# Designing a minibinder for an F420-dependent oxidoreductase

The target is a TIGR03618 family F420-dependent PPOX class oxidoreductase from Actinomycetota.

Target sequence: MSWERIKAMASEPNFAVLSTLMPDGRPQSQLMWIDAEESCLVVNTEVHRRKYRNVVADPRVTVTVFDRTDPYRYVEGRGEVVEIIHGDRARAHIDELSEKYRGKPYDAEIKSTRVMLRIRLDRIVPGNTD

Starting minibinder: PEGVDFSDPEAYAEYMDELAIENGPPDPDMRKVSFYEEKFEFENGDYIIVNIWIERDEENGLVYIEIHILESSGKITPFRFTIPVPKKKK

Predicted structure:
Amino acid sequence: MSWERIKAMASEPNFAVLSTLMPDGRPQSQLMWIDAEESCLVVNTEVHRRKYRNVVADPRVTVTVFDRTDPYRYVEGRGEVVEIIHGDRARAHIDELSEKYRGKPYDAEIKSTRVMLRIRLDRIVPGNTD
Amino acid sequence: PEGVDFSDPEAYAEYMDELAIENGPPDPDMRKVSFYEEKFEFENGDYIIVNIWIERDEENGLVYIEIHILESSGKITPFRFTIPVPKKKK
């Protein structure tokens, strides 16, 4: 099932590309750490970043998760940011992501409030997956 | 490159954005963004976070101001203003 595949890929320490919409409608795409909950994908960013402002203005996004060791294995999901979470939960979440990807709590400078973006997909395009 | 952590894609993306700015995307160098964040806590344990972005577009004589009010409930209220400004003094 397409959701089960992208969820499984996002649960591993695979990188994702998040595409958001600029004020003029052009896409902006950036690499992100990612994980998944039961019904949504989750990314973490800081409020000073353009992608945060983009999704507050227009919640439509595309997420492509690709296999860390075989980048031709990927899944594209299209959907919206349905919830933006800040506070202690979001601060803990960047540590959880850092532990997943780097094996340690997040130790880089935090320049502004961390937020979780919960992304519900309405279309999943299975690329090269197995 | 030295000092770039490939396992943190936002750190790597910031490094690549700085290189791109130096080498020529036309719009970021013309619009400097000032950012401000402050948290206000109330006696009942609620709080708000105020985020402000100020961007100057000298080419068009405009200032963009964006304000977000983040409430402890999770509500986010955005405000956006565009203000025409006189040209800088010589």
């Amino acid at each position: 099932m397409s959701w089960e595949r992208i969820k499984a890929m996002a649960s591993e320490p695979n990188f994702a590309v998040l595409s958001t919409l600029m004020p003029d409608g052009r896409p902006q795409s950036q690499l992100m750490w990612i994980d998944a909950e039961e019904s949504c994908l989750v990314v973490n960013t800081e409020v000073h970043r353009r992608k945060y402002r983009n999704v507050v203005a227009d919640p439509r996004v595309t997420v492509t998760v690709f296999d860390r060791t075989d980048p031709y294995r990927y899944v594209e999901g299209r959907g919206e940011v349905v919830e933006i979470i800040h506070g202690d939960r979001a601060r803990a979440h960047i540590d959880e992501l850092s532990e997943k990807y780097r094996g340690k709590p997040y130790d880089a400078e935090i320049k502004s409030t961390r937020v979780m973006l919960r992304i519900r997909l309405d279309r999943i395009v299975p690329g090269n997956t197995d | 490159p030295e000092g770039v952590d490939f396992s943190d894609p936002e750190a790597y993306a910031e490094y690549m954005d700085e290189l791109a700015i130096e080498n020529g995307p036309p719009d970021p160098d013309m619009r400097k963004v000032s950012f401000y964040e402050e948290k206000f806590e109330f006696e009942n344990g609620d709080y708000i976070i105020v985020n402000i972005w100020i961007e100057r577009d000298e080419e068009n004589g405009l200032v963009y101001i964006e304000i977000h009010i983040l409430e402890s409930s999770g509500k986010i209220t955005p405000f956006r203003f565009t203000i025409p400004v006189p040209k800088k003094k010589k």

Every structure and outcome here comes from a model's prediction, and none from an experiment.

## The binder's sheet and first helix

What do Asn51Gln, Glu55Gln and Arg80Phe do to the starting binder? Asn51 rests on target Val47, Glu55 forms salt bridges with target Arg50 and Arg53, and Arg80 touches target Ala57. The trio is predicted to destabilize the complex greatly, leaving no reliable pose. Neutralizing Glu55 may contribute, but the three changes cannot be separated.

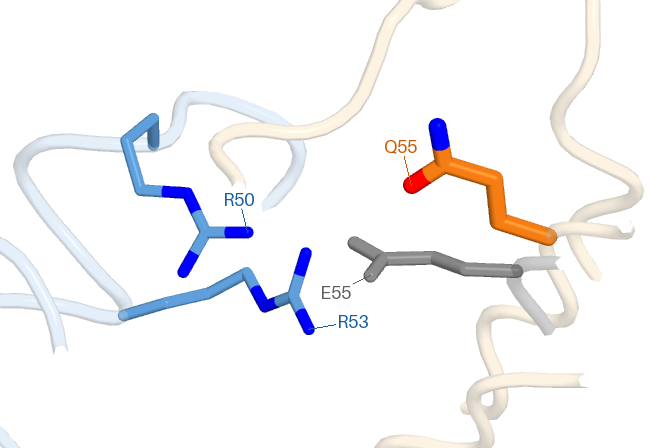
Glu55Gln near target Arg50 and Arg53, with the old side chain gray, the new one orange and target residues blue, as in all close-ups. Each close-up shows one of several predicted models, with close polar atoms joined by dashes; only those that persist from model to model count as bonds in the text.

Does Glu10Asp matter, at a helix position with no steady target contact? Predicted binding is essentially unchanged. Asp10 finds no partner either, and although binder Asp29 gains a salt bridge to target Arg50, the starting design remains the incumbent.

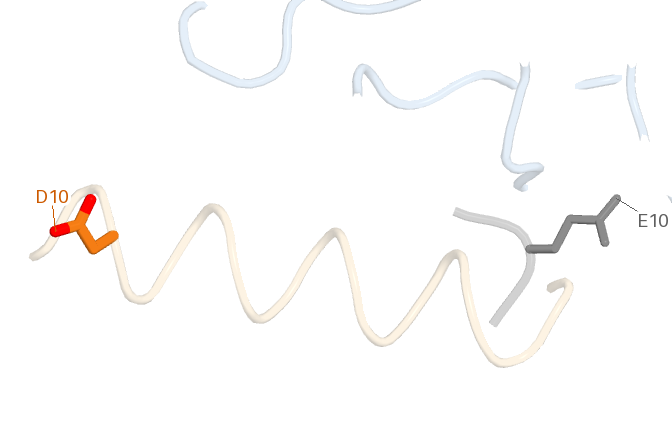
Glu10Asp, with no target residue close enough to draw.

What about Glu66Lys, where the binder's third strand pairs with target Arg53? Predicted binding is sharply reduced, and the model cannot place the binder confidently. Replacing a salt bridge with two facing positive charges is the likely cause.

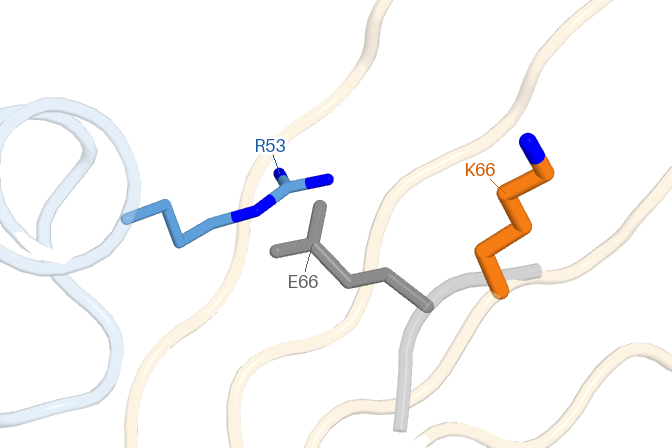
Glu66Lys beside target Arg53.

How does Pro9Tyr fare, given that this helix proline has no lasting hold on the target? It is predicted to be harmless. The tyrosine reaches target Phe15 and Leu31, but with no clear benefit, so proline stays.

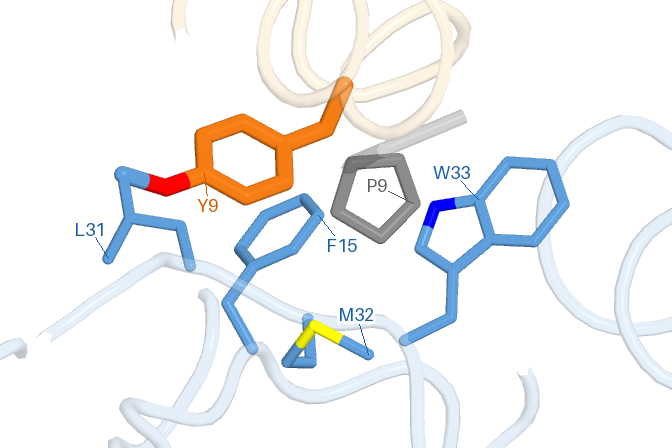
Pro9Tyr near target Phe15, Leu31, Met32 and Trp33.

What comes of Ser7Val, Phe35Ile and Arg80His? Ser7 has no regular partner, Phe35 lies against target Val47, His48 and Ser112, and Arg80 meets target Ala57. The set is expected to hurt, and yields no dependable pose. Isoleucine may cover less surface than the ring did, though it is not tested alone.

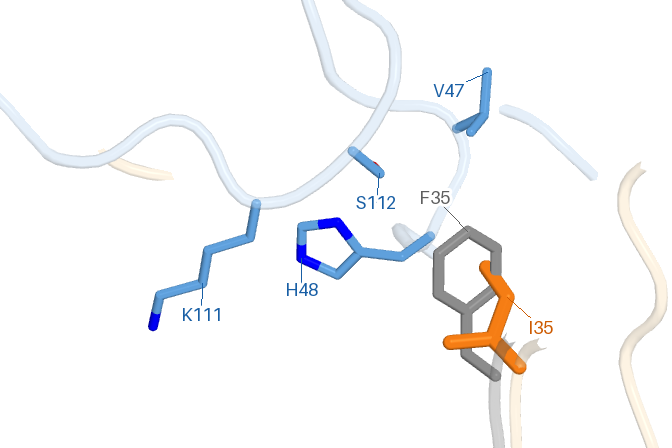
Phe35Ile by target Val47, His48, Lys111 and Ser112.

## Around the target's Val47 and Arg49

What happens with Asn51Phe alone, where the second strand meets target Val47? The change is predicted to stabilize the complex, and this design becomes the incumbent. Phe51 touches both Val47 and Thr113 of the target, and its nonpolar ring probably suits them better than an amide. The pose also shifts: binder Asp8 hydrogen-bonds to target Tyr106 and Glu10 reaches target Arg49, while Glu71 loses its backbone bond to target His86.

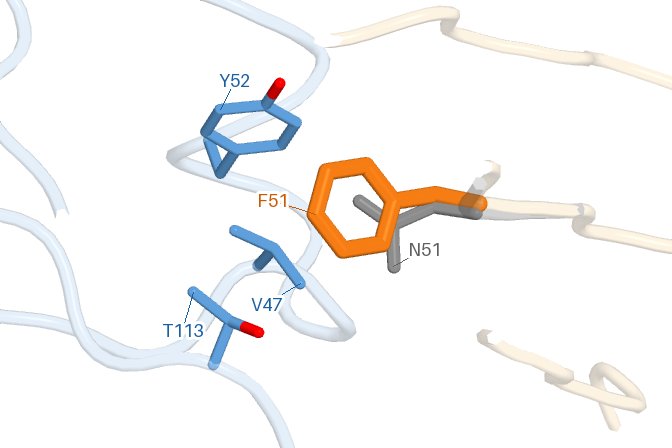
Asn51Phe among target Val47, Tyr52 and Thr113.

Where do Glu14Tyr, Glu37Val and Arg80Val lead? Glu14 now pairs with target Arg49 and Lys111, Glu37 hydrogen-bonds to target Thr113, and Arg80 only grazes target Ala57. Predicted binding is greatly reduced, with no settled pose. Removing two well-connected acids is a plausible reason.

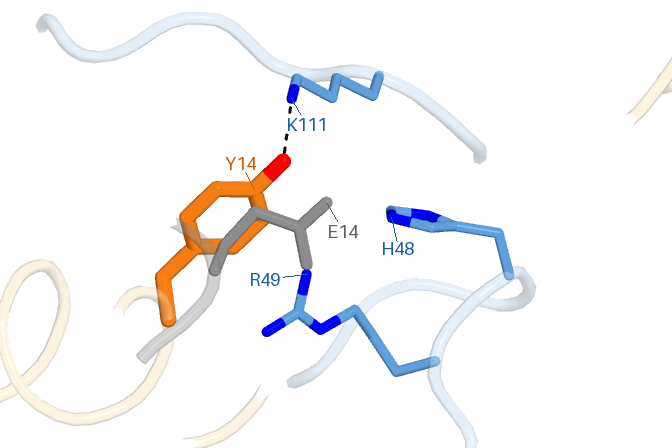
Glu14Tyr near target His48, Arg49 and Lys111.

What if Glu10Asp returns alongside Trp53Tyr and Arg80Asn? Glu10 now bonds to target Thr45 and pairs with Arg49, Lys51 and Arg114. Trp53 contacts target His48, Tyr52 and Arg53, while Arg80 brushes target Ala57. Predicted binding is improved, and all three changes enter the incumbent. Asp10 keeps the salt bridges, Tyr53 hydrogen-bonds to target Val47's backbone where tryptophan used His48's, and Asn80 has no steady partner. The smaller ring may fit better beside binder Phe51, but the credit cannot be assigned.

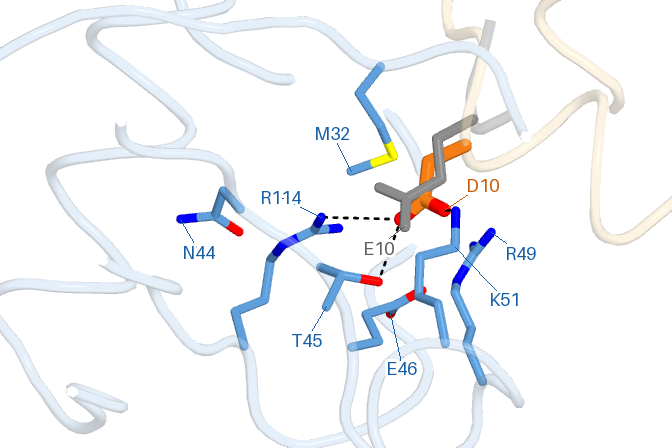
Glu10Asp amid target Met32, Thr45, Glu46, Arg49, Lys51 and Arg114.

Do Gly3Asn and Ser34Glu register, when neither the loop glycine nor the strand serine holds the target? The pair is expected to help, and both are carried forward. Neither new residue makes a steady contact, so any effect seems indirect. Elsewhere, binder Ser7 settles against target Arg102, Asp10 against target Met32, and Ile76 against target Val56.

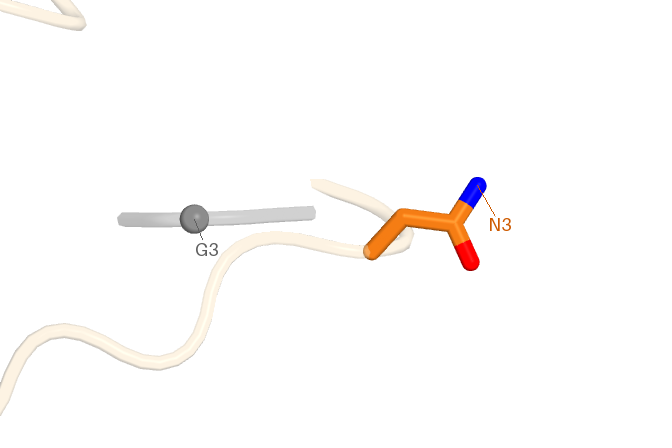
Gly3Asn, with no target residue within drawing range.

What follows from Asp10Glu, Tyr53Trp and Pro78Trp? Asp10 sits among the target's basic residues, Tyr53 bonds to target Val47, and Pro78 lies on target Val56. The combination is predicted to be harmful. The two reversions recover their earlier contacts and Trp78 adds target Ala57, but binder Ala13 and Asp17 lose target Gln30. Bulkier side chains may nudge the helix out of place.

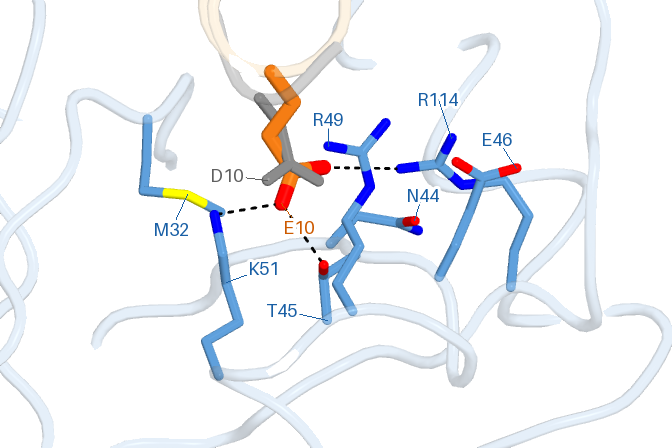
Asp10Glu near target Met32, Thr45, Arg49, Lys51 and Arg114.

## The target's Trp33 and His86 regions

How do Pro9Ala, Asp29Lys and Phe35Glu play out? Pro9 now nestles against target Leu31, Met32 and Trp33, Asp29 touches target Met22 near the like-charged Asp24, and Phe35 covers target Val47, His48 and Ser112. The design is predicted to destabilize the complex severely, and has no trustworthy pose. Lost packing at binder positions 9 and 35 could outweigh any relief of repulsion.

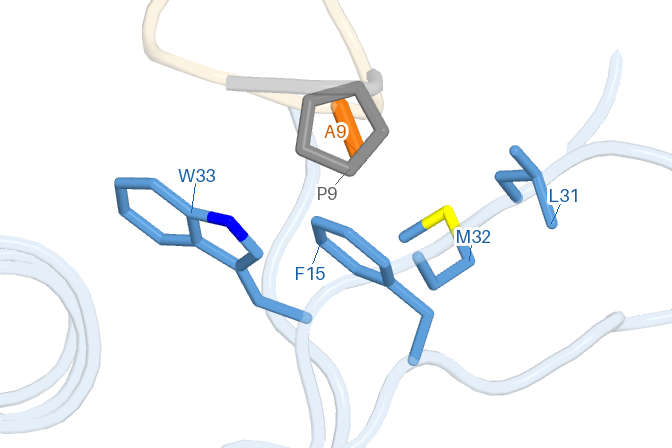
Pro9Ala by target Phe15, Leu31, Met32 and Trp33.

What is the effect of Asp17Asn and Leu70Arg? Asp17 hydrogen-bonds to target Gln30, and Leu70 leans on target His86. They are expected to hurt badly. In a shifted pose, Asn17 bonds to target Trp33 and Arg70 to His86, while binder Ser7 loses target Arg102 and Asp8 loses Trp33. The new contacts apparently do not repay those lost.

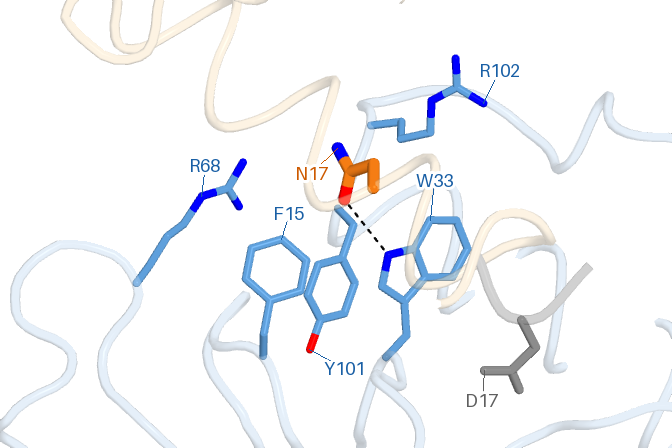
Asp17Asn near target Phe15, Trp33, Arg68, Tyr101 and Arg102.

And Glu37Lys with Ile76Val? Glu37 bonds to target Thr113, including its backbone, and Ile76 spans target Val56 and Ile84. Predicted binding is heavily reduced, and no convincing pose emerges. Lysine cannot accept hydrogen bonds as a carboxylate does, and valine has less reach, so either could be responsible.

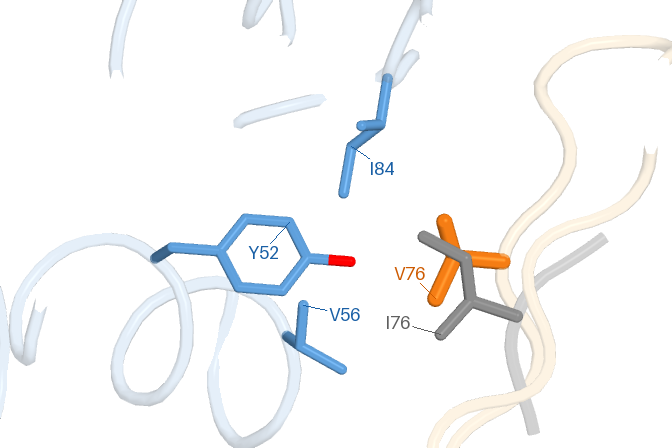
Ile76Val beside target Tyr52, Val56 and Ile84.

What do Asp8Lys, Met30Phe and Phe51Ile bring? Asp8 contacts target Trp33 and Tyr106, Met30 skims target Gln28, and Phe51 touches target Val47, Tyr52 and Thr113. Together they are predicted to be very harmful. The pose moves, Lys8 and Phe30 have no steady partners, and Ile51 retains only Val47. Lost anchoring in both loop and sheet probably contributes.

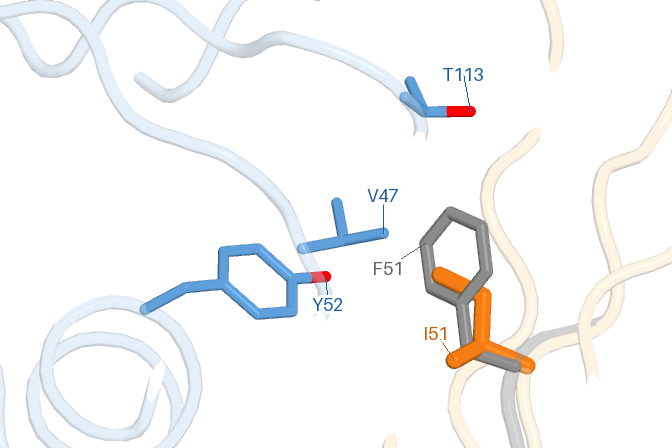
Phe51Ile among target Val47, Tyr52 and Thr113.

How does the complex respond to Tyr53Asp, Leu70Thr and Glu71Asn? Tyr53 lies against target Val47, His48 and Arg53, Leu70 rests on target His86, and Glu71 hardly reaches it. A large destabilization is predicted, with the binder's placement left uncertain. An acid near target Arg53 may be a poor substitute for aromatic packing, though the other changes cloud that reading.

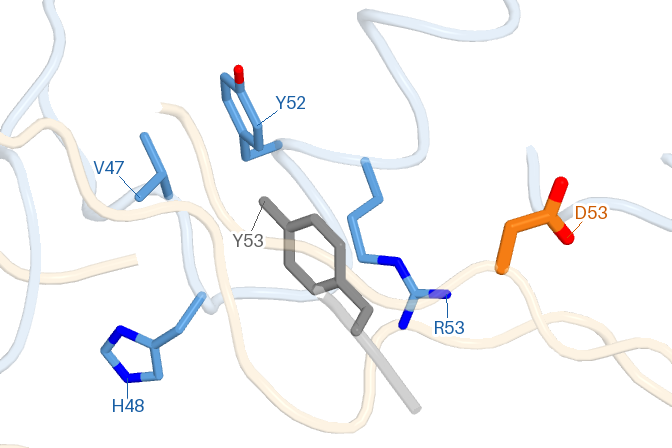
Tyr53Asp near target Val47, His48, Tyr52 and Arg53.

## The sheet's central face and the N-terminal loop

What about Phe51Asn with Tyr53Phe, at the two rings flanking target Val47? Predicted binding is much reduced. Asn51 loses target Tyr52 and Thr113, while Phe53 keeps its packing but lacks the hydroxyl that bonded to Val47's backbone. This agrees with the earlier gain from Asn51Phe, but leaves the hydroxyl's own worth unresolved.

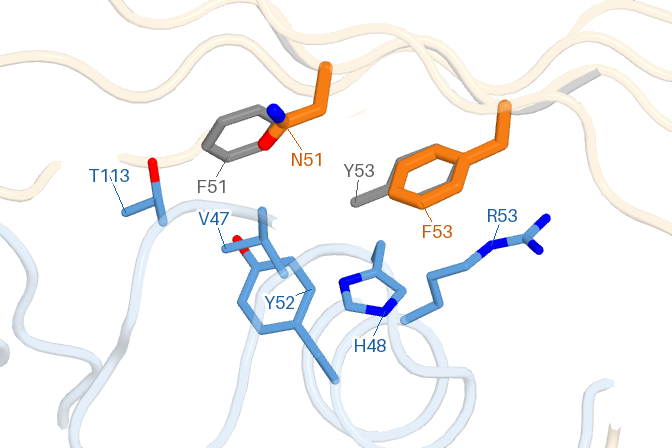
Tyr53Phe and Phe51Asn with target Val47, His48, Tyr52, Arg53 and Thr113.

How do Asp8Pro and Ile49Met turn out? Asp8 touches target Trp33 and bonds to Tyr106, while Ile49 just brushes target His86 and Thr113. The pair is expected to hurt greatly. Met49 presses on Thr113, but Pro8 makes no steady contact and binder Ser7 lets go of target Arg102. Proline may disrupt the loop's shape as well as its hydrogen bonding.

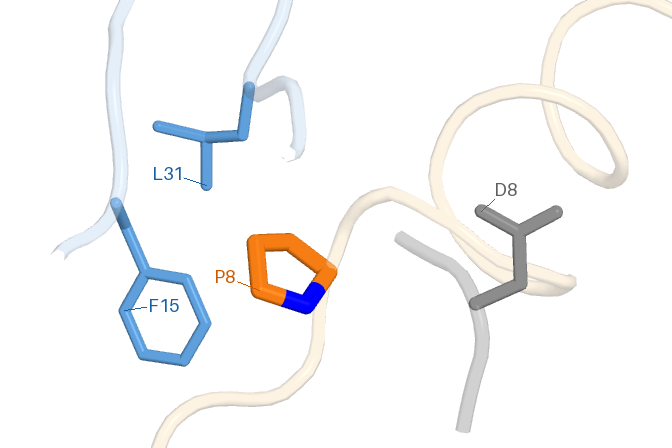
Asp8Pro near target Phe15 and Leu31.

What results from Glu14Lys and Glu37Asp? Glu14 bonds to target His48 and pairs with Lys111, though close to the acidic Glu46, and Glu37 holds target Thr113. They are predicted to destabilize the complex. The pose shifts and neither replacement keeps a steady contact. Lysine may be repelled by the target's nearby positive charges, and aspartate may be too short.

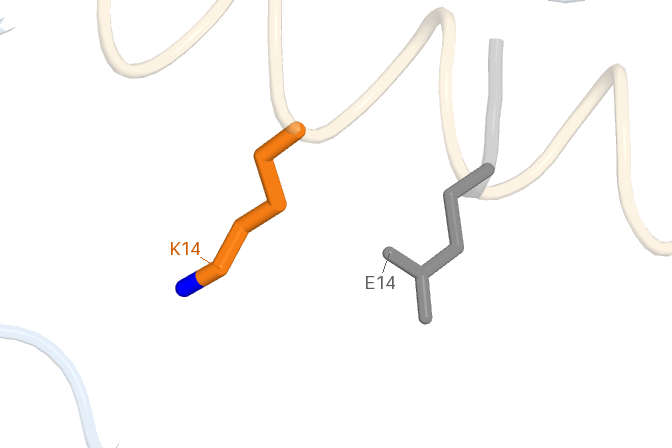
Glu14Lys, with no target residue near enough to show.

What does Glu66Phe do at the salt bridge to target Arg53? It is predicted to be harmful. The ring still touches Arg53, but the charge pair is gone, binder His68 loses target Tyr52, and Pro78 loses target Val56. Taken with Glu66Lys, this suggests that the negative charge matters.

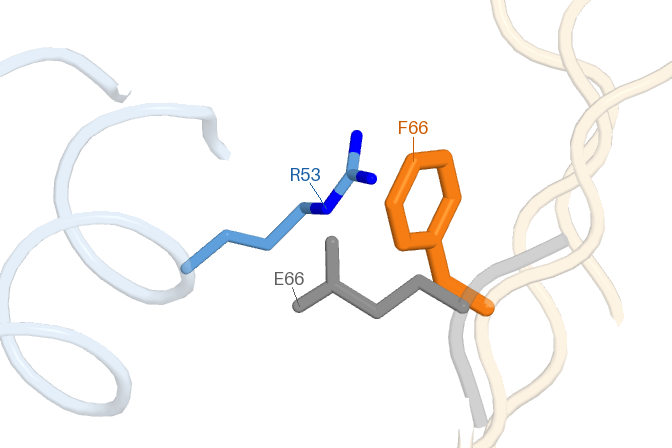
Glu66Phe beside target Arg53.

## What this target wants

The best design carries Gly3Asn, Glu10Asp, Ser34Glu, Asn51Phe, Trp53Tyr and Arg80Asn. Its predicted binding is greatly improved over the start, with a confidently modelled interface.

Final minibinder: PENVDFSDPDAYAEYMDELAIENGPPDPDMRKVEFYEEKFEFENGDYIIVFIYIERDEENGLVYIEIHILESSGKITPFNFTIPVPKKKK

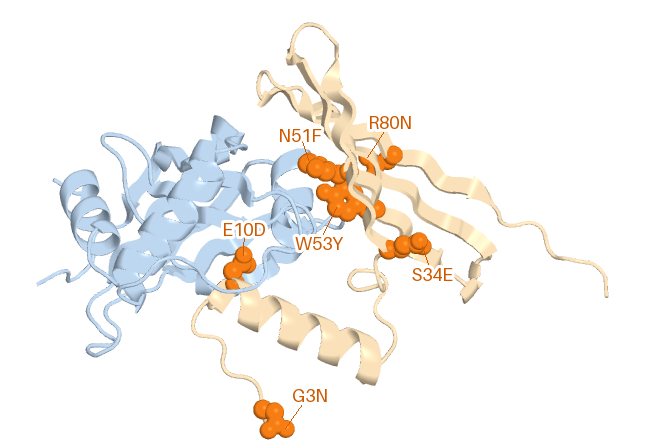
The final complex, with the target pale blue, the binder pale orange and the changed side chains as orange spheres.

The predictions favor aromatic side chains around target Val47 and His48: binder Phe51, which has the clearest evidence, along with Phe35 and Tyr53. They also favor acids facing the target's positive charges. Binder Glu66, supported by two single changes, joins Glu55 at target Arg53, while Asp10 meets target Arg49 and Lys51, and Glu14 meets target Lys111.

Other preferences rest on combined changes and are less certain. The favored designs keep hydrogen bonds from binder Asp8 to target Tyr106, Asp17 to target Gln30, and Glu37 to target Thr113. They also keep nonpolar packing from binder Pro9 near target Trp33, Leu70 on target His86, and Ile76 and Pro78 on target Val56.

The predictions argue against turning interface acids into lysines, replacing the central rings with non-aromatic side chains, and chasing new contacts at the expense of the N-terminal loop's hold.